The target is a DUF7674 domain-containing protein from Pseudomonadota. Its site spans helices and loops, with exposed backbone, a hydrophobic patch and an acidic cluster.

Target sequence: MNQKAHRSQLIAAIKEKFPELRAEINQERGLLLYEVAVLIRFVQAKIDLGDRESVPVAYQLLNEFYMNGNLAVSSIIRDAVAEDLVLTQTKSLDRTWAFSLLPAALKAERKAWFEFMGYKPE

Starting 74-residue minibinder: SEAERVLARTIADMAAAGIPVVELLKGQSDERKRKYAFRFRTADGRTVTAQRRFARGKLEVFDDDDNLLLEITR

Predicted complex (target, then binder):
């Protein structure tokens, strides 16, 4: 029997790994889409600042729950990483390192979304 | 507002699917990304979470154990 992680386990893990997010996550309590959005905005800010220490830690957490979460958890993570995380390169900001560190399973989901939407490959 | 229209449509969709709502407990919207989430009390006394994401063309409703109660895809 496969034991899939519940949303409460995801939220607890985020709060433990990134205690600075507790207040923002608590503001969204009960709305999983927006609790996860707090983490995604945090990751985006760290990517844009070049924080090569925080980003892999957050990626590992996201990947763990994408792989082991139930439908509610895994689909929210899949969609948020594919849709909401900005990894494009601009003249002023090189995000290549953050794209390179994205776990393979999440990178594949992002590729599938880009193909579905008709976006150019990253 | 679009958020109010989406809320009303979501309640109507849930009622039509046999999950009548009696109270909105919490809601959040991002109209630019067209993402909406609502926490409802249903007529049978349970608490559920509804998520409407227009980029994916879907409405999903989960109970507090993360069981999928309703999925409408367009």
């Amino acid at each position: 029997m496969n034991q899939k992680a519940h949303r409460s386990q995801l939220i607890a893990a985020i709060k433990e790994k990134f205690p600075e997010l507790r207040a923002e996550i608590n503001q969204e309590r009960g709305l999983l889409l927006y609790e996860v959005a707090v983490l995604i905005r945090f990751v985006q800010a760290k990517i844009d600042l070049g924080d090569r220490e925080s980003v892999p830690v957050a990626y590992q957490l996201l990947n763990e729950f994408y792989m082991n979460g139930n439908l509610a958890v895994s689909s929210i993570i899949r969609d948020a990483v594919a849709e909401d995380l900005v990894l494009t390169q601009t003249k002023s900001l090189d995000r290549t390192w953050a794209f390179s560190l994205l776990p393979a399973a999440l990178k594949a989901e992002r590729k599938a979304w880009f193909e579905f939407m008709g976006y150019k490959p990253e | 507002s679009e958020a109010e229209r989406v809320l009303a449509r979501t309640i109507a969709d849930m009622a039509a699917a046999g999950i009548p709502v009696v109270e909105l407990l919490k809601g959040q919207s991002d109209e630019r990304k067209r993402k909406y989430a609502f926490r409802f009390r249903t007529a049978d006394g349970r608490t559920v979470t509804a998520q409407r994401r227009f980029a994916r063309g879907k409405l999903e409703v989960f109970d507090d154990d993360d069981n999928l109660l309703l999925e409408i895809t367009r």

All structures and outcomes here are computed, not measured. Each step alters the parent sequence, the best binder so far, and changes carry forward only where stated.

## Step 1

Problem: Binder Lys35 forms salt bridges with target Glu83 and Asp84. What does Lys35Gln do to the complex's predicted strength?

Solution: It strengthens it, and is kept. Gln35 hydrogen-bonds to target Asp84, while binder Arg53 takes over both bridges, perhaps relieving competition between positive charges.

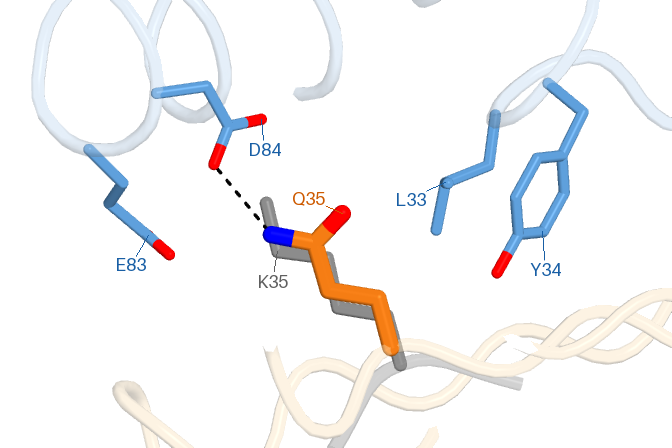
Lys35Gln, old side chain gray and new orange, with target Tyr34, Glu83 and Asp84 in blue. Each close-up shows one of several predicted models, with close polar atoms joined by dashes; a bond that most other predictions lack is treated as absent in the text.

## Step 2

Problem: Binder Glu60 lies near target Asp79; binder Asp64's backbone bonds to target His6. Would Glu60Asp with Asp64Arg make a stronger or weaker candidate?

Solution: Much weaker, by prediction. Asp60 has no lasting contact and Arg64 keeps the backbone bond, so the contacts leave the drop unexplained.

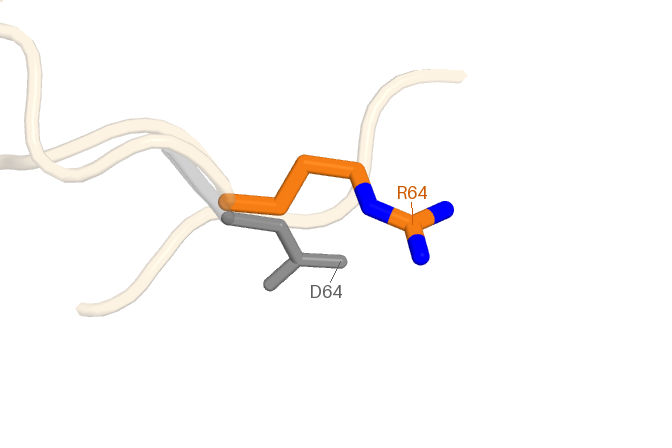
Asp64Arg, with no target residue close enough to draw.

## Step 3

Problem: Binder Arg53, on strand 3, touches target Asp79, Glu83 and Asp84. Does Arg53His weaken or strengthen the modelled grip?

Solution: It weakens it greatly. His53 reaches only target Glu83; a short polar ring may fit poorly here.

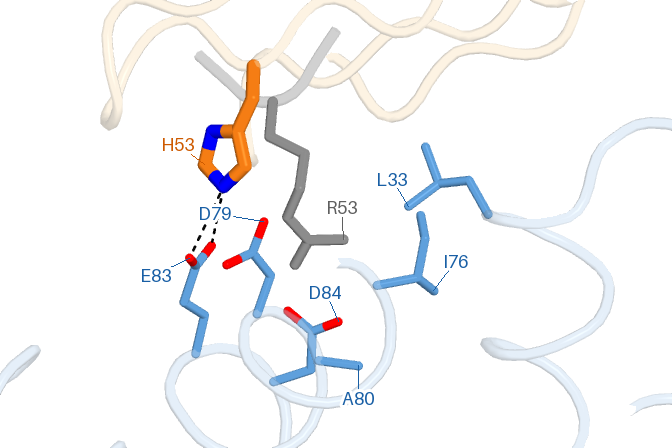
Arg53His near target Leu33, Asp79, Glu83 and Asp84.

## Step 4

Problem: Binder Lys26, on strand 1, hydrogen-bonds to the target backbone at Gln27 and Arg29. How does Lys26His look for binding?

Solution: Poor; predicted binding deteriorates. His26 rests against target Arg29 and Leu31, and probably suffers because nothing replaces those bonds.

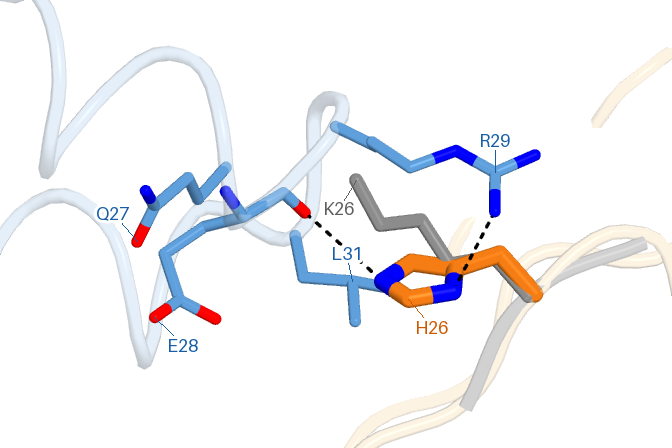
Lys26His near target Gln27, Arg29 and Leu31.

## Step 5

Problem: Binder loop residue Arg56 pairs with target Asp79 and Glu83 and leans on Trp113. What does Arg56Leu do to the complex's computed strength?

Solution: It weakens it. Leu56 loses these contacts, probably because a hydrocarbon cannot pair with acids.

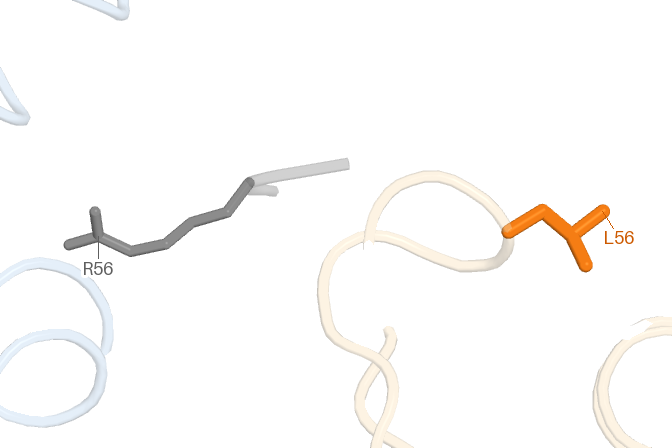
Arg56Leu, with the old binder overlaid on the new pose.

## Step 6

Problem: Binder Thr42 has no stable target contact; binder Ala55 touches target Trp113. Would Thr42Leu with Ala55Arg make a stronger or weaker candidate?

Solution: Stronger, by prediction, and both are kept. Their partners stay the same, though binder Phe62 gains target Leu71. Neither change can be credited alone.

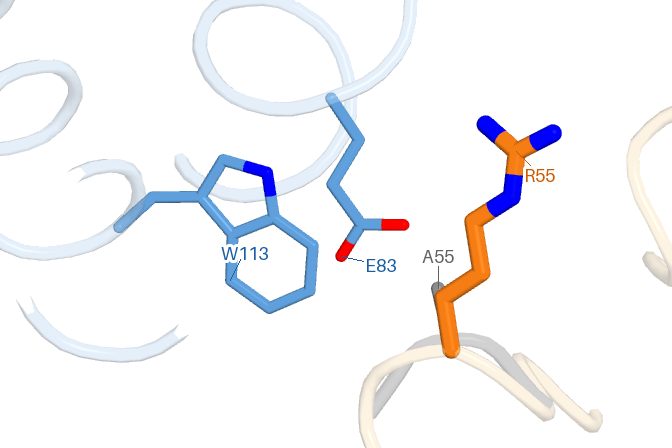
Ala55Arg near target Glu83 and Trp113.

## Step 7

Problem: Binder Asp30 holds target Tyr34; binder Asp66 bonds to target Arg7 and Asn70. Do Asp30Gly and Asp66Tyr weaken or strengthen the modelled grip?

Solution: Neither; it is essentially unchanged. Gly30 lets go, while Tyr66 bonds to the target backbone at Gly30 and Leu32. Gains may offset losses.

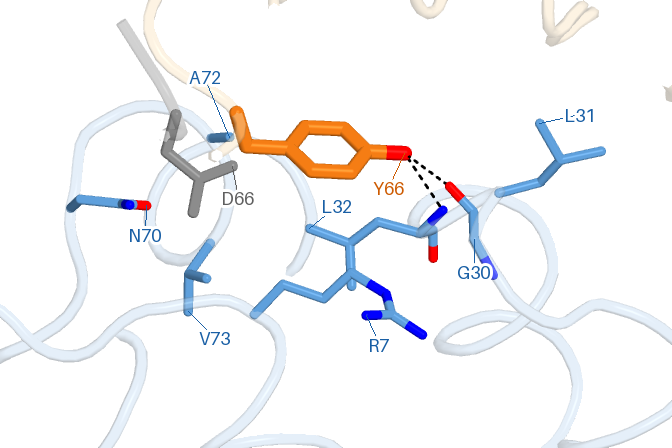
Asp66Tyr near target Arg7, Gly30, Leu32 and Ala72.

## Step 8

Problem: Binder Gln28 contacts target Glu28 and Tyr34; binder Arg53 meets target Leu33, Asp79, Glu83 and Asp84. How do Gln28Asn and Arg53Leu look for binding?

Solution: Promising: predicted binding improves, and both are kept. Asn28 retains its partners, while Leu53 touches only target Leu33. Hydrophobic packing may repay the lost salt bridges, though neither change is tested alone.

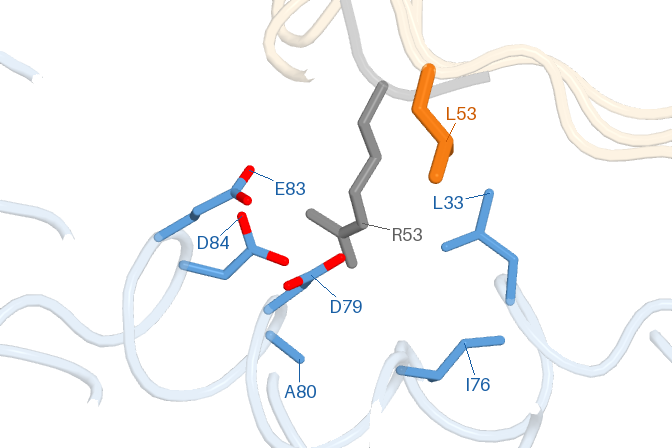
Arg53Leu near target Leu33, Ile76, Asp79 and Glu83.

## Step 9

Problem: Binder Leu53 touches target Leu33; binder Asp64's backbone bonds to target His6. What do Leu53His and Asp64Glu do to the complex's predicted strength?

Solution: They weaken it. Glu64 keeps its bond, while His53 trades target Leu33 for Glu83. Given step 3, histidine is the likelier cause.

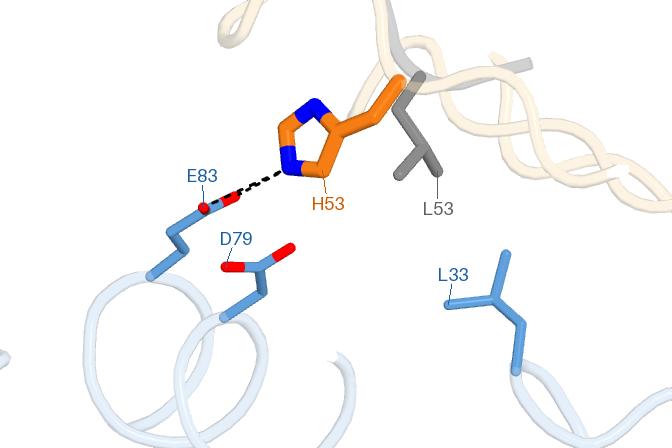
Leu53His near target Leu33, Asp79 and Glu83.

## Step 10

Problem: Binder Lys26 bonds to target Gln27 and Arg29; binder Gln35 contacts target Leu33 and Tyr34. Would Lys26Tyr with Gln35Lys make a stronger or weaker candidate?

Solution: Far weaker, by prediction. Tyr26 loses target Gln27, and Lys35 regains bridges to target Glu83 and Asp84. Reduced packing by binder Ala37 and Arg39 may contribute.

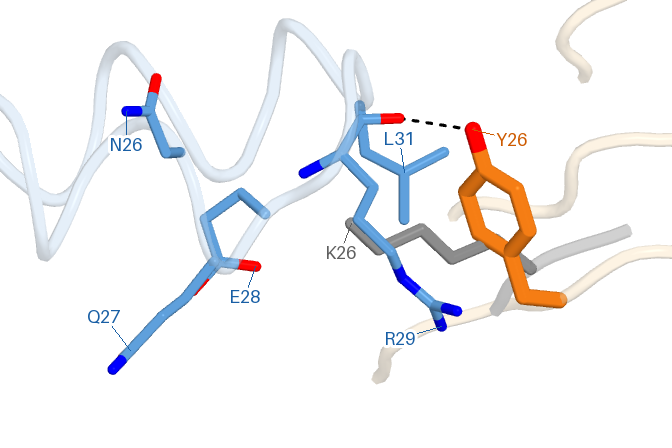
Lys26Tyr near target Gln27, Arg29 and Leu31.

## Step 11

Problem: Binder Arg39 touches target Gly30; binder Arg56 bridges to target Asp79 and Glu83. Do Arg39Leu and Arg56His weaken or strengthen the modelled grip?

Solution: They weaken it. Leu39 only grazes the target, and His56 hydrogen-bonds to target Glu83 without either salt bridge. Either loss could matter.

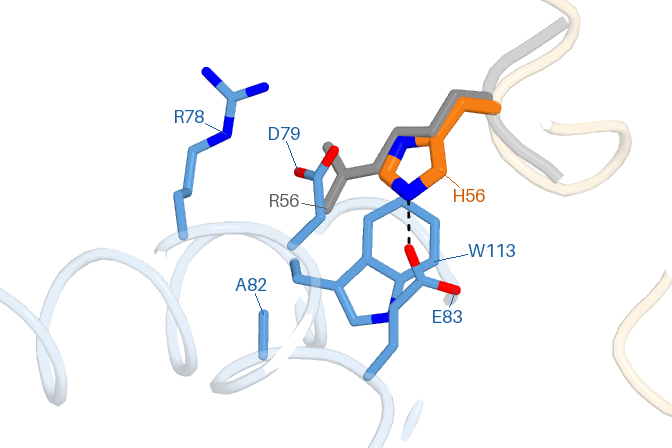
Arg56His near target Asp79, Glu83 and Trp113.

## Step 12

Problem: Binder Lys26 holds the target backbone; binder Arg56 meets target Asp79, Glu83 and Trp113. How do Lys26Leu and Arg56Gln look for binding?

Solution: Very poor; predicted binding deteriorates sharply. Leu26 touches only target Leu31, and Gln56 merely hydrogen-bonds to the acids. Two anchors probably loosen together.

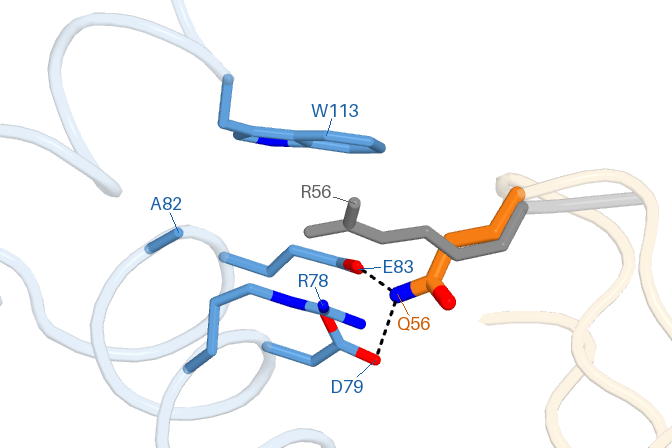
Arg56Gln near target Asp79, Glu83 and Trp113.

## Step 13

Problem: Binder Lys26 bonds to target Gln27 and Arg29; binder Thr49 brushes target Arg7 and Gly30. What do Lys26Pro and Thr49Val do to the complex's computed strength?

Solution: They weaken it greatly. Val49 stays peripheral and Pro26 loses contact. Proline, which donates no hydrogen bonds and suits strands poorly, is the likelier cause.

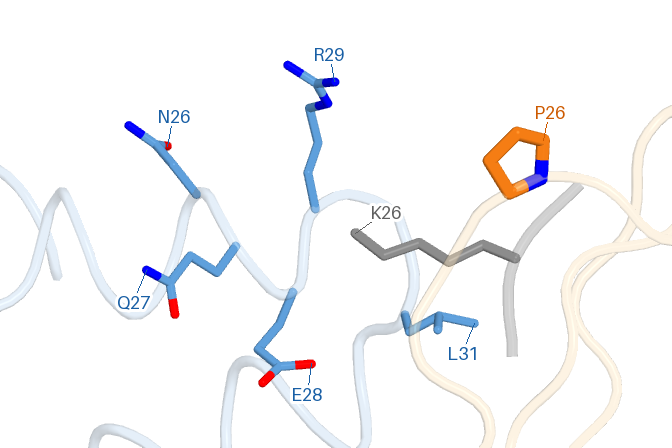
Lys26Pro near target Gln27, Glu28 and Arg29.

## Step 14

Problem: Binder Asp30 and Gln35 both bond through their backbones to target Tyr34. Would Asp30Met with Gln35Phe make a stronger or weaker candidate?

Solution: Much weaker, by prediction. Both new residues lie against that tyrosine but lose the bonds, and binder Lys33 releases target Asp84. Added bulk may shift the strands.

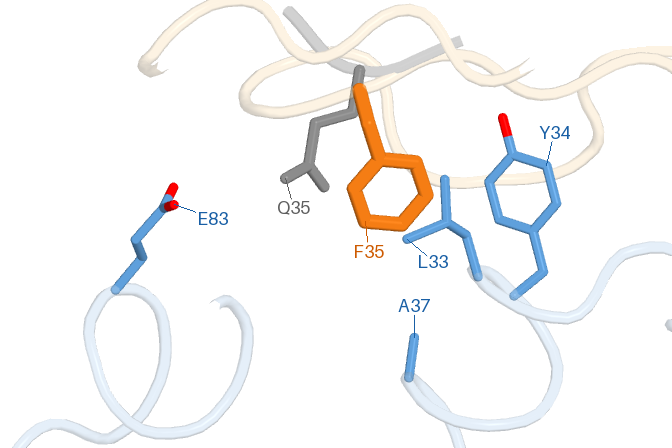
Gln35Phe near target Leu33, Tyr34 and Glu83.

## Step 15

Problem: Binder Asn28 hydrogen-bonds to target Glu28; binder Arg55 skims target Glu83, Trp113 and Tyr119. Do Asn28Lys and Arg55Ala weaken or strengthen the modelled grip?

Solution: They weaken it. Lys28 gains a salt bridge to target Glu28 and Ala55 touches target Trp113, while binder Gln35 leaves target Leu33. The contacts offer no clear explanation.

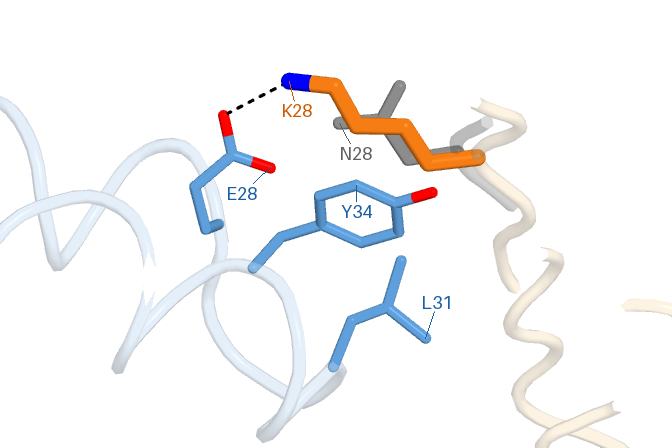
Asn28Lys near target Glu28, Leu31 and Tyr34.

## Step 16

Problem: Binder Lys26 bonds to target Gln27 and Arg29; binder Ser29 grazes target Tyr34. How do Lys26Ala and Ser29Gly look for binding?

Solution: Unremarkable, with predicted binding about the same. Ala26 loses both bonds, but binder Leu25 and Arg39 now bond to target Arg29, possibly compensating.

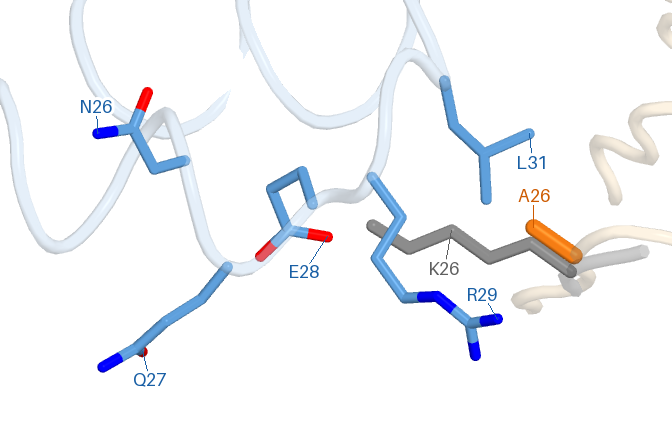
Lys26Ala near target Gln27, Arg29 and Leu31.

## Step 17

Problem: Binder Arg56 meets target Asp79, Glu83 and Trp113; binder Asp64 bonds to target His6. What do Arg56Tyr and Asp64Glu do to the complex's predicted strength?

Solution: They weaken it greatly. Glu64 keeps the backbone bond while Tyr56 disengages, suggesting that losing arginine is the larger cost.

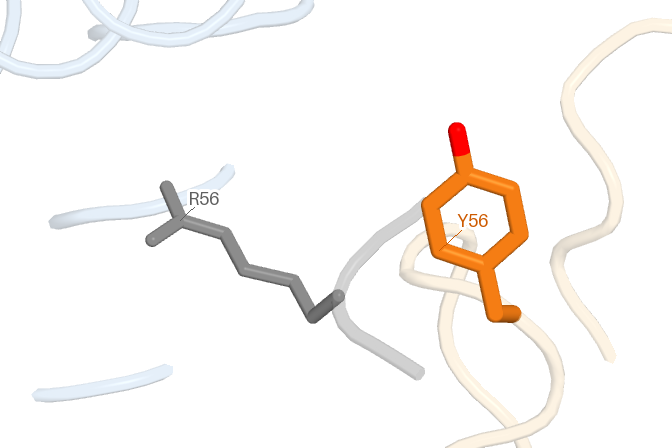
Arg56Tyr, with the old binder overlaid on the new pose.

## Step 18

Problem: Binder Arg52, on strand 3, has no lasting target contact. Would Arg52Asp make a stronger or weaker candidate?

Solution: Neither; it is predicted to be about equivalent. Asp52 also stays clear of the target, probably explaining why the charge reversal is tolerated.

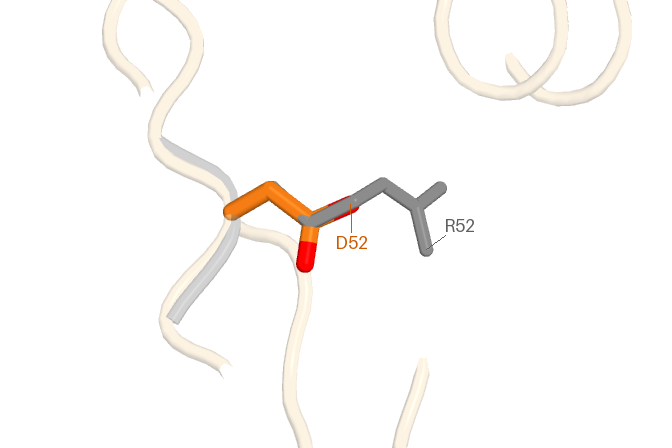
Arg52Asp, with no target residue close enough to draw.

## What the target wants

The best design comes from step 8 and carries Gln28Asn, Lys35Gln, Thr42Leu, Arg53Leu and Ala55Arg. It is predicted to be far better than the start, with a confidently modelled interface.

Final sequence: SEAERVLARTIADMAAAGIPVVELLKGNSDERKRQYAFRFRLADGRTVTAQRLFRRGKLEVFDDDDNLLLEITR

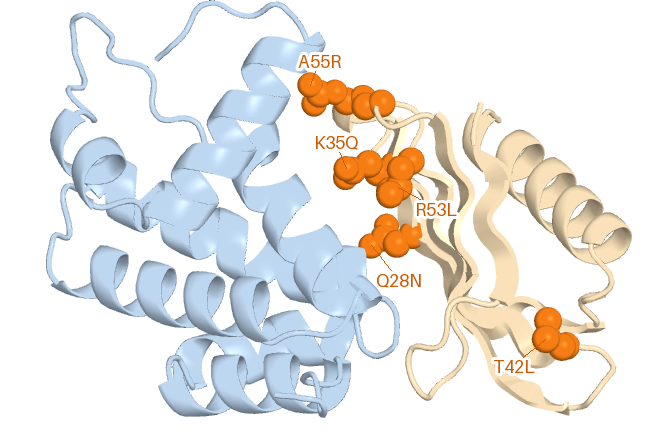
The final complex, target pale blue and binder pale orange, with changed side chains as orange spheres.

The predictions favor long, positive binder side chains at two anchors: Lys26 for the target backbone at Gln27 and Arg29, and Arg56 for target Asp79, Glu83 and Trp113. Between them, they favor uncharged binder Gln35, Ala37 and Leu53 around target Leu33, with binder Asn28 and Asp30 against target Tyr34. Binder Asp66 holds target Arg7 and Asn70, although tyrosine is tolerated there in one paired change.

They argue against histidine at binder position 53, replacing Arg56, and losing Lys26's hydrogen bonds without compensation. Bulky hydrophobic residues at binder positions 30 and 35 together also fare badly. Much of this evidence comes from paired changes, but extra salt bridges are clearly no guarantee of better predicted binding.